Designing a minibinder against a bacterial flavin reductase-like protein

The target was a bacterial protein containing a flavin reductase-like domain, and the sequence used may represent just one domain.

Target sequence: MSFQEIDLLKEDMNPFQKIGEEWFLITAGDEDGYNMMTASWGFLGVIWGKNTAISVVRPQRYTKQFVDKEEYFTMSFFGTERRDALAFCGSKSGRDYDKAKETGLTPMFLDETVSFEEAELVLVCKKVYVDEIKKQNFLDMMIPDTSYPNQDYHTVYVGEIVKAYRKG

Starting binder, a helical miniprotein of 87 residues: MIEKIIKVFKKINKKADKLFKSKGPSEKDLETMKILKEEALKLFYKAKEYVKKYGDSDENSKILQEIIDKLINIFDMLSMILRFYGL

Backbone model:
């Protein structure tokens, strides 16, 4: 089964289901080195006249250095069939494991970035804006009290979705 | 002191690994995840207290910082799974 490039304007997808229930892998790198991690926080939308995705990464995650270094990152979606692989990729660090080998995921190198052959939907994102969530900007202090007790506020990566692929 | 933190972390990590391999956690597994989430948070604060007291350059503090990072990953993953089941 091969990937087909798709037009996001013609896709009927629910971001709450895709991100919050199915989760995704955020991945960055190339053949010389890459890393990925599981995320269930993010956004798909439109800003600056562009189809965009937002992913967030805590400062201590091994994946952060890869996303920071690269011009592109991918968001890879697997439906619910790979829940155990995504649980591993979210709970374990690429510092300690070859996570693709441990989970049976096969890296698929694209022109500027990397995803996985087992994904059902791949979004190729070019970073266009980066910021850090700031404690003083919260209007509901319950959020940072519960989500950031280590003061490890997420970095926010906004990427233009420059290509999207789905298995045909 | 640090030995006990490491021992408790290894126990938490082993339980988390077993729970994360399950495709369909039972009601008992979900209850265990709730308990484990609280245990991870408790150990996180104990490790943070040590690092605060002895400083970041202490050899034991460097070991505990790795444990802190791993506890955050476990806590986040438990939260994600529990949210999926409405918990």
């Amino acid at each position: 089964m091969s990937f087909q490039e798709i037009d996001l304007l013609k896709e009927d997808m629910n971001p709450f289901q895709k991100i919050g229930e199915e989760w995704f892998l955020i991945t960055a790198g190339d053949e010389d080195g890459y890393n990925m991690m599981t995320a269930s926080w993010g956004f798909l939308g439109v800003i600056w006249g562009k189809n965009t995705a937002i992913s967030v990464v805590r400062p201590q995650r091994y994946t952060k250095q890869f996303v920071d270094k690269e011009e592109y990152f991918t968001m890879s979606f697997f439906g619910t069939e790979r829940r155990d692989a995504l649980a591993f990729c979210g709970s374990k660090s690429g510092r300690d494991y070859d996570k693709a080998k441990e989970t049976g995921l096969t890296p698929m190198f694209l022109d500027e970035t990397v995803s996985f052959e087992e994904a059902e939907l791949v979004l190729v994102c070019k970073k266009v804006y980066v910021d850090e969530i700031k404690k003083q900007n919260f209007l509901d202090m319950m959020i940072p009290d519960t989500s950031y007790p280590n003061q490890d506020y997420h970095t926010v990566y906004v990427g233009e979705i420059v290509k999207a692929y789905r298995k045909g | 002191m640090i030995e006990k933190i490491i021992k408790v972390f290894k126990k938490i990590n082993k339980k988390a690994d077993k729970l994360f391999k399950s495709k369909g956690p039972s009601e008992k597994d979900l209850e265990t995840m709730k308990i484990l989430k609280e245990e991870a948070l408790k150990l996180f604060y104990k490790a943070k207290e040590y690092v605060k007291k002895y400083g970041d350059s202490d050899e034991n503090s460097k070991i505990l910082q790795e444990i802190i990072d791993k506890l955050i990953n476990i806590f986040d993953m438990l939260s994600m799974i529990l949210r999926f089941y409405g918990l």

The site on the target combined helical residues, including Ala87, Gly90 and Ser91, with loops bearing Trp23, Arg58, Lys92, Pro149 and Asn150. All structures and effects were computed, by predicting complexes and comparing their interfaces, and none was measured. Each candidate was compared with the parent sequence, meaning the best design up to that point.

1. After Asp76His, the binder showed a large predicted loss in affinity. Asp76, on binder helix 3, had formed a salt bridge with target Arg58, and without it no reliable complex emerged. Histidine is bulkier and mostly uncharged, so it was probably a poor partner for arginine.

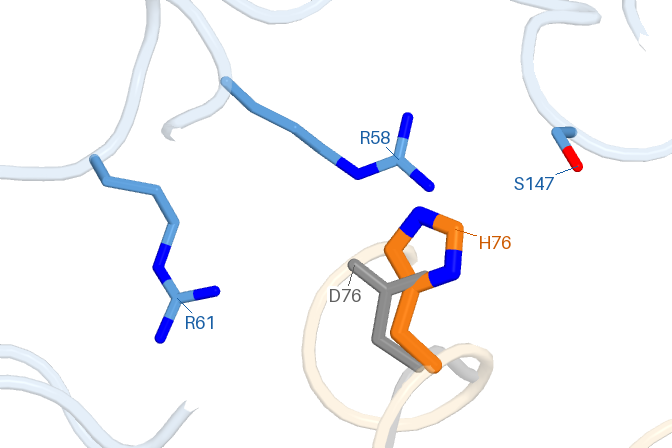
Asp76His overlaid on the parent's pose near target Arg58, Arg61 and Ser147, with the old side chain gray, the new one orange and target residues blue. These views use one predicted model apiece and draw its polar contacts as dashes; the text follows the consensus of the predictions, so the two can differ.

2. The Glu38Lys+Phe84Tyr change helped predicted binding, and this candidate became the parent sequence. Position 38, on binder helix 2, made no lasting target contact with either side chain. On helix 3, tyrosine lay against target Glu21 and Arg83, as phenylalanine had. These contacts did not explain the gain, and neither substitution could be credited alone.

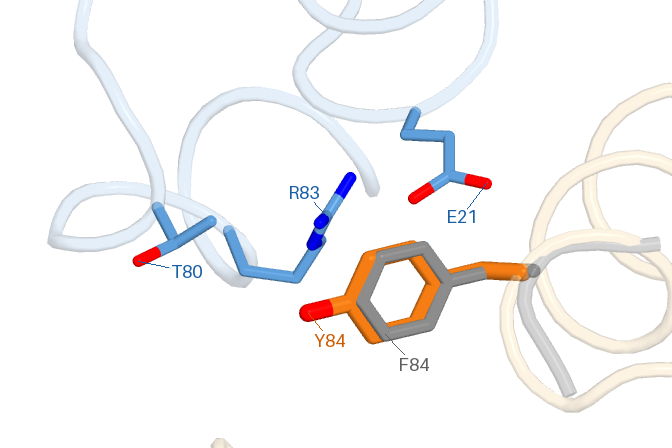
Phe84Tyr beside target Glu21, Thr80 and Arg83.

3. With Met77Lys, affinity was expected to fall sharply. Met77, on binder helix 3, had nestled against target Trp23, Thr38, Ala87, Gly90 and Ser91, whereas the candidate could not be placed with confidence. Burying a charge in this uncharged patch was probably too costly.

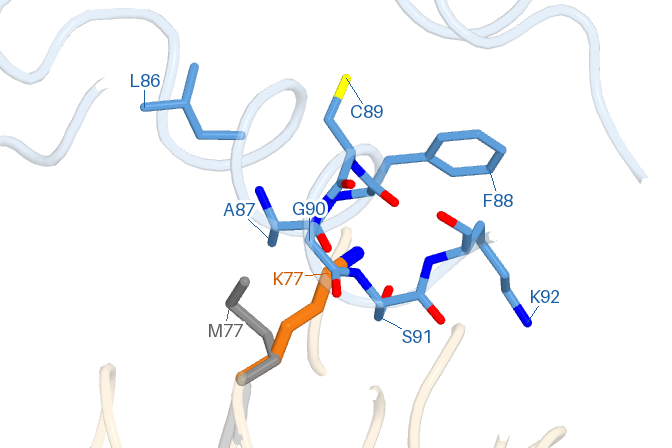
Met77Lys overlaid on the parent's pose, with target Leu86 through Lys92.

4. The model suggested that Asp17Arg left affinity far lower than before. Asp17, on binder helix 1, had made a salt bridge with target Lys92. Reversing the charge presumably turned attraction into repulsion, and no dependable binding mode was found.

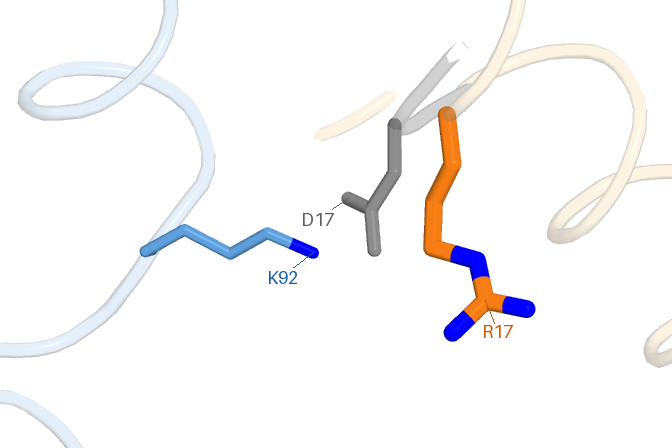
Asp17Arg near target Lys92.

5. In the Asp17Met variant, the modelled interaction was greatly weakened. Methionine touched target Ser91 but gave up the bridge to Lys92. Binder Asn73 gained a hydrogen bond to the target Gly90 backbone, while binder Asn13, Phe20 and Lys23 lost contact with target Lys92, Ala87 and Asp84, respectively. Since a neutral replacement also fared badly, the negative charge itself appeared to matter.

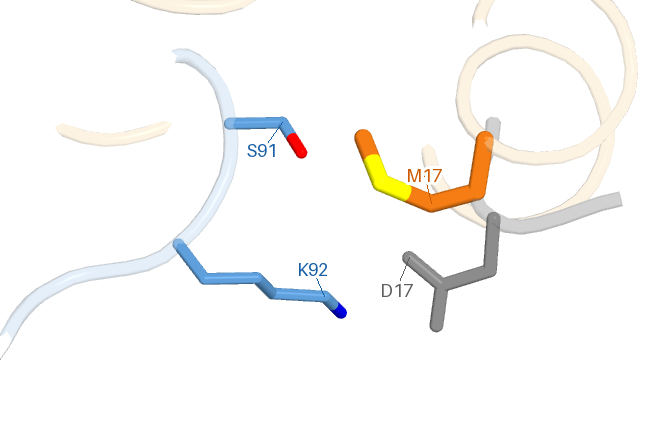
Asp17Met with target Ser91 and Lys92.

6. When Met77Trp+Met80Trp was introduced, predicted binding weakened severely. Both methionines, on binder helix 3, had rested against target Trp23, and Met80 also reached target Ser40. The candidate yielded no trustworthy complex. Two rigid indole rings may have overfilled the space, although their separate effects were unknown.

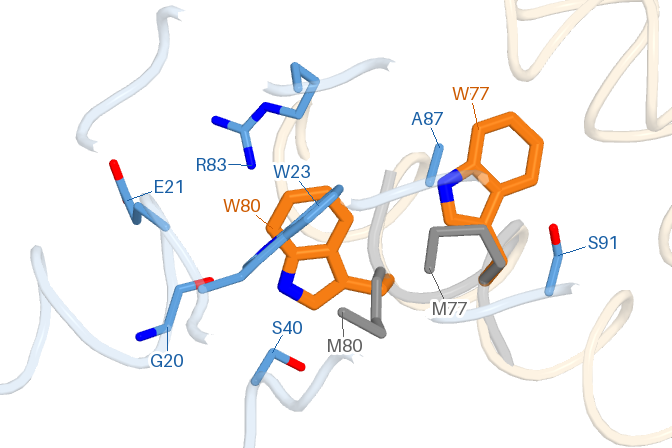
Met77Trp+Met80Trp overlaid on the parent's pose, with target residues including Trp23, Ser40, Ala87 and Ser91.

7. After Phe20Asn, the binder showed a steep drop in computed affinity. The ring of Phe20, on binder helix 1, had covered target Ala87 and Ser91. With asparagine the binder's position became uncertain, probably because a small polar amide could not replace that broad nonpolar surface.

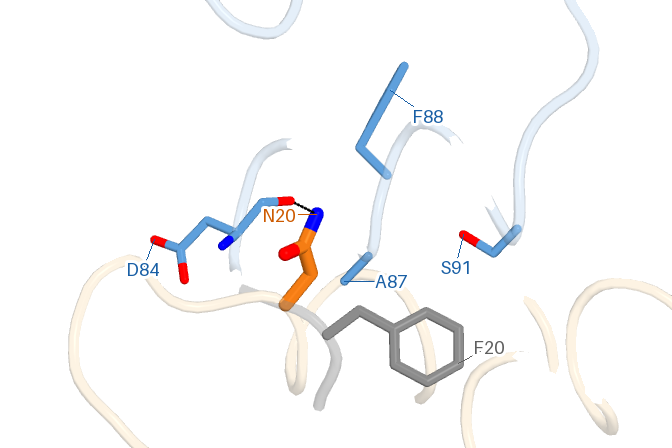
Phe20Asn near target Asp84, Ala87, Phe88 and Ser91.

8. The Asn13Tyr change badly hurt predicted binding. Tyrosine, on binder helix 1, kept asparagine's hydrogen bond to target Lys92. However, binder Phe20 and Lys23 parted from target Ala87 and Asp84, and binder Lys70 lost its salt bridge to target Asp96. The larger side chain may have shifted the binder's seating.

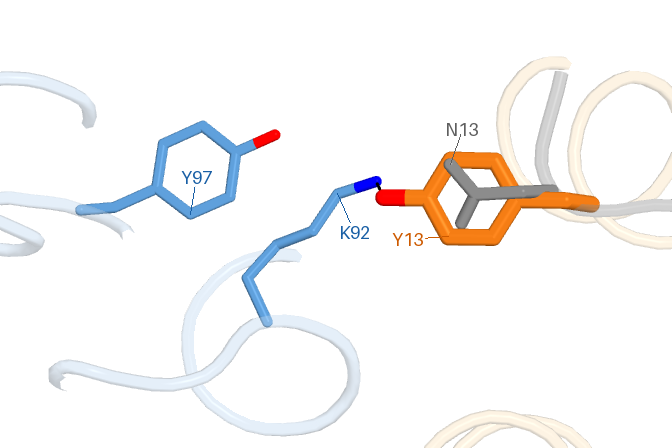
Asn13Tyr with target Lys92 and Tyr97.

9. With Phe44Trp, affinity was expected to decrease. On binder helix 2, phenylalanine had contacted target Pro149 and Asn150, whereas tryptophan met Asn150 and Asp152. Binder Leu41 now reached Pro149, binder Ile72 traded target Arg58 and Asn150 for Gln60, and binder Asp76 added packing against Arg58. Binder Lys23 also left target Asp84. The bigger ring seemed to rearrange the packing without improving it.

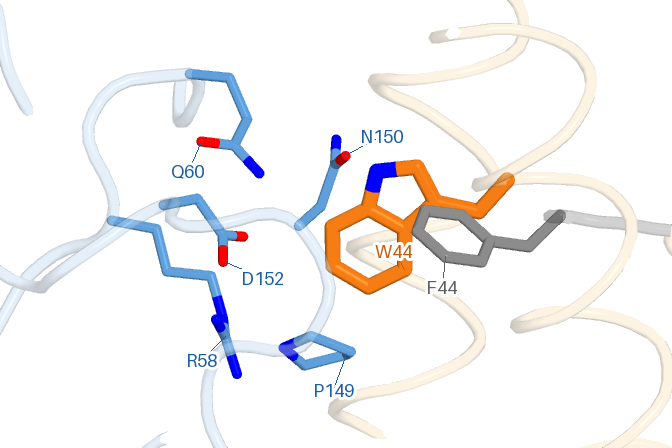
Phe44Trp among target Arg58, Gln60, Pro149, Asn150 and Asp152.

10. The model suggested that Tyr45Leu left affinity about where it was. Tyr45, on binder helix 2, had touched target Pro149, while leucine made no consistent target contact. That contact therefore seemed dispensable, perhaps because binder Phe44 already covered the proline. The parent sequence kept its tyrosine.

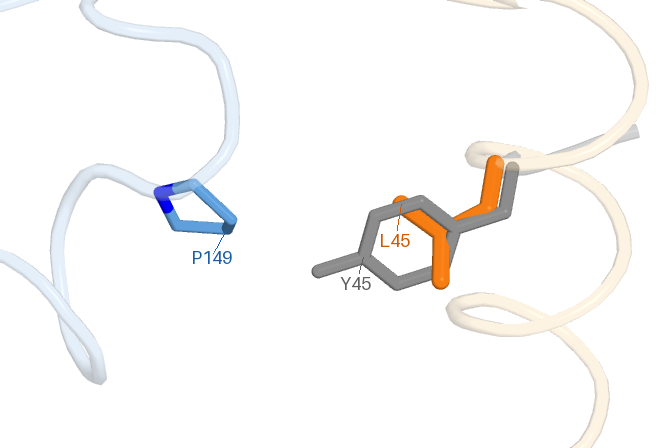
Tyr45Leu beside target Pro149.

11. In the Asn13Glu variant, the modelled interaction was strengthened. The hydrogen bond to target Lys92 became a salt bridge, giving that lysine a second acidic partner alongside binder Asp17. This pairing apparently outweighed a lost hydrogen bond between binder Asn73 and target Arg61, and it offered an attraction that tyrosine could not. Glu13 was carried forward.

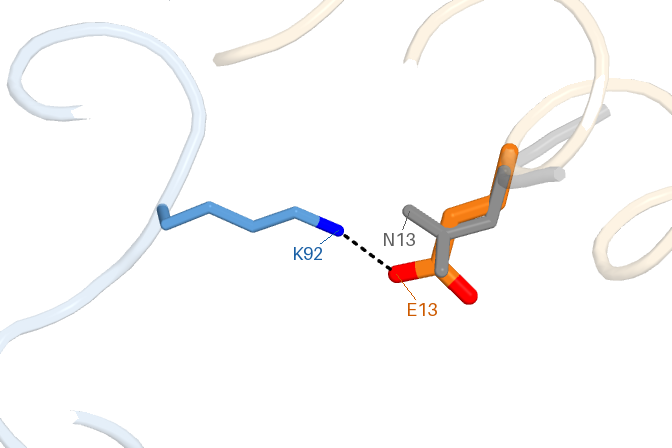
Asn13Glu with target Lys92.

12. When Met77Val was introduced, predicted binding improved, and valine entered the parent sequence. It kept the contacts with target Ala87, Gly90 and Ser91 but no longer reached Trp23 or Thr38. A compact nonpolar side chain may have fitted more easily against the target helix, consistent with the poor results for the lysine and tryptophan candidates.

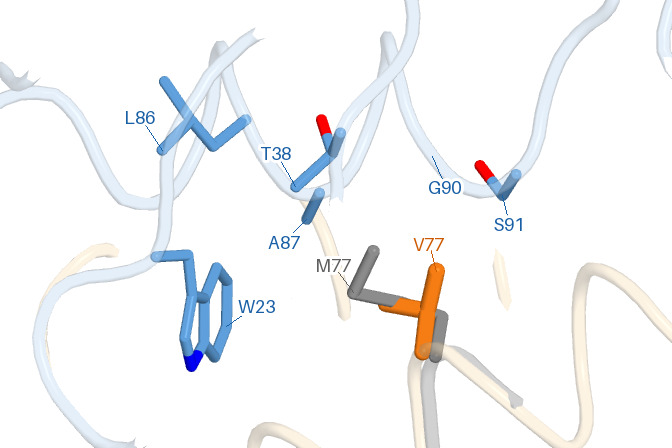
Met77Val among target Trp23, Thr38, Leu86, Ala87, Gly90 and Ser91.

13. After Tyr84Phe, the binder's computed affinity roughly matched that of the parent sequence. Both rings lay against target Glu21, Thr80 and Arg83, and the binder's own Arg83 gained a salt bridge to Glu21. The hydroxyl thus seemed to add little in this background, leaving the source of candidate 2's gain unsettled. Tyr84 was retained.

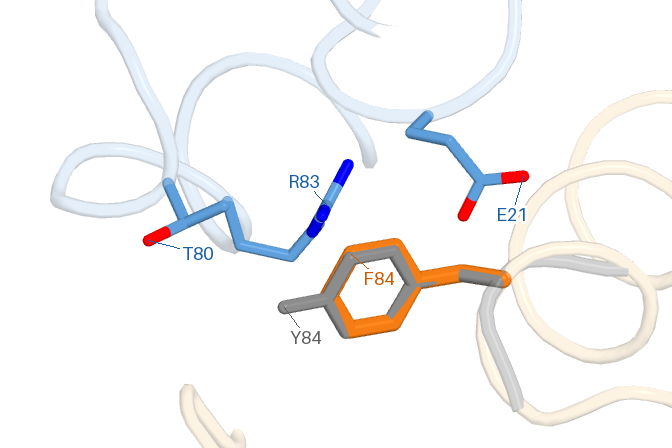
Tyr84Phe beside target Glu21, Thr80 and Arg83.

14. The Met80Ile change was predicted to hurt binding greatly. Isoleucine still touched target Trp23 and Ser40, but binder Arg83 and Tyr84 lost their packing against target Gly20 and Thr80, respectively. A branched side chain may have been less able than flexible methionine to settle here, disturbing the end of helix 3.

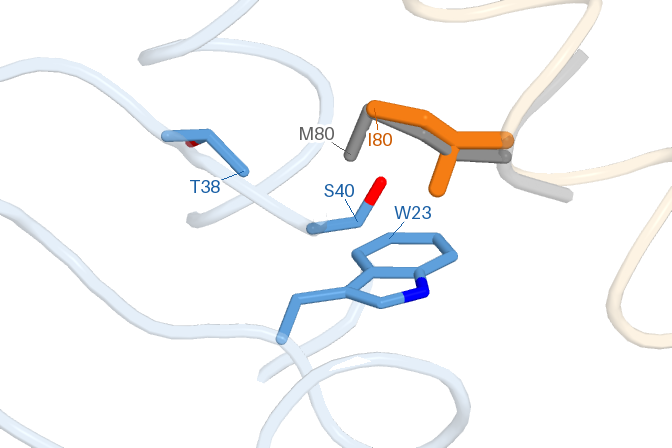
Met80Ile near target Trp23, Thr38 and Ser40.

15. With Met80Leu+Tyr84Trp, affinity was expected to drop substantially. Leucine kept the contacts with target Trp23 and Ser40, but tryptophan held only target Glu21, losing Thr80 and Arg83. Binder Tyr45 and Arg83 also stopped packing against target Pro149 and Gly20. Branching at position 80, bulk at position 84, or both could have been responsible.

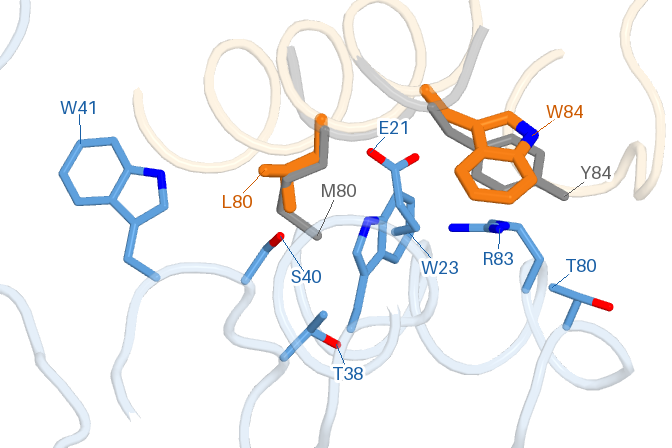
Met80Leu+Tyr84Trp with target residues including Glu21, Trp23, Ser40, Thr80 and Arg83.

The best design overall was candidate 12, which differed from the start by Asn13Glu+Glu38Lys+Met77Val+Phe84Tyr. It had a confidently modelled interface and was predicted to bind far better than the starting binder.

Final sequence: MIEKIIKVFKKIEKKADKLFKSKGPSEKDLETMKILKKEALKLFYKAKEYVKKYGDSDENSKILQEIIDKLINIFDVLSMILRYYGL

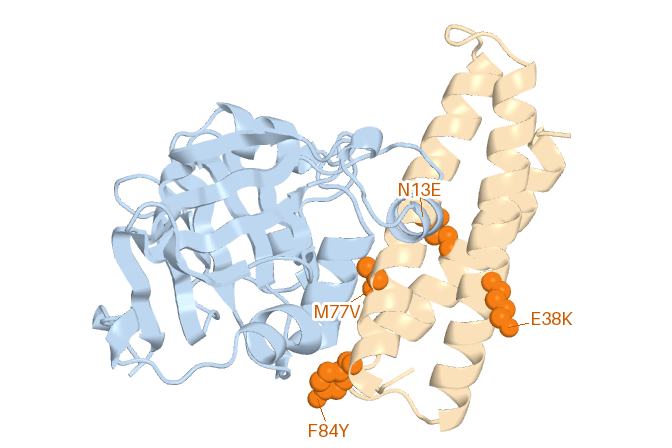
The whole final complex, with the target pale blue, the binder pale orange and the side chains that differ from the start as orange spheres.

For this target, the predictions favored acidic side chains facing its basic ones: binder Glu13 and Asp17 at target Lys92, and binder Asp76 at target Arg58. They favored a phenylalanine at binder position 20 and a compact valine at 77 against the target helix around Ala87 and Ser91, with an unbranched methionine at 80 against target Trp23 and Ser40. Phenylalanine suited position 44, beside target Pro149 and Asn150, and either phenylalanine or tyrosine served at 84. Position 45 tolerated leucine.

The predictions argued against removing the negative charge at binder positions 17 or 76, putting a charge at 77, or using a small polar residue at 20. They also disfavored branching at 80 and larger rings at 13 or 44. Every candidate that introduced tryptophan did worse, suggesting that this surface rewarded matched charge and close fit more than added bulk.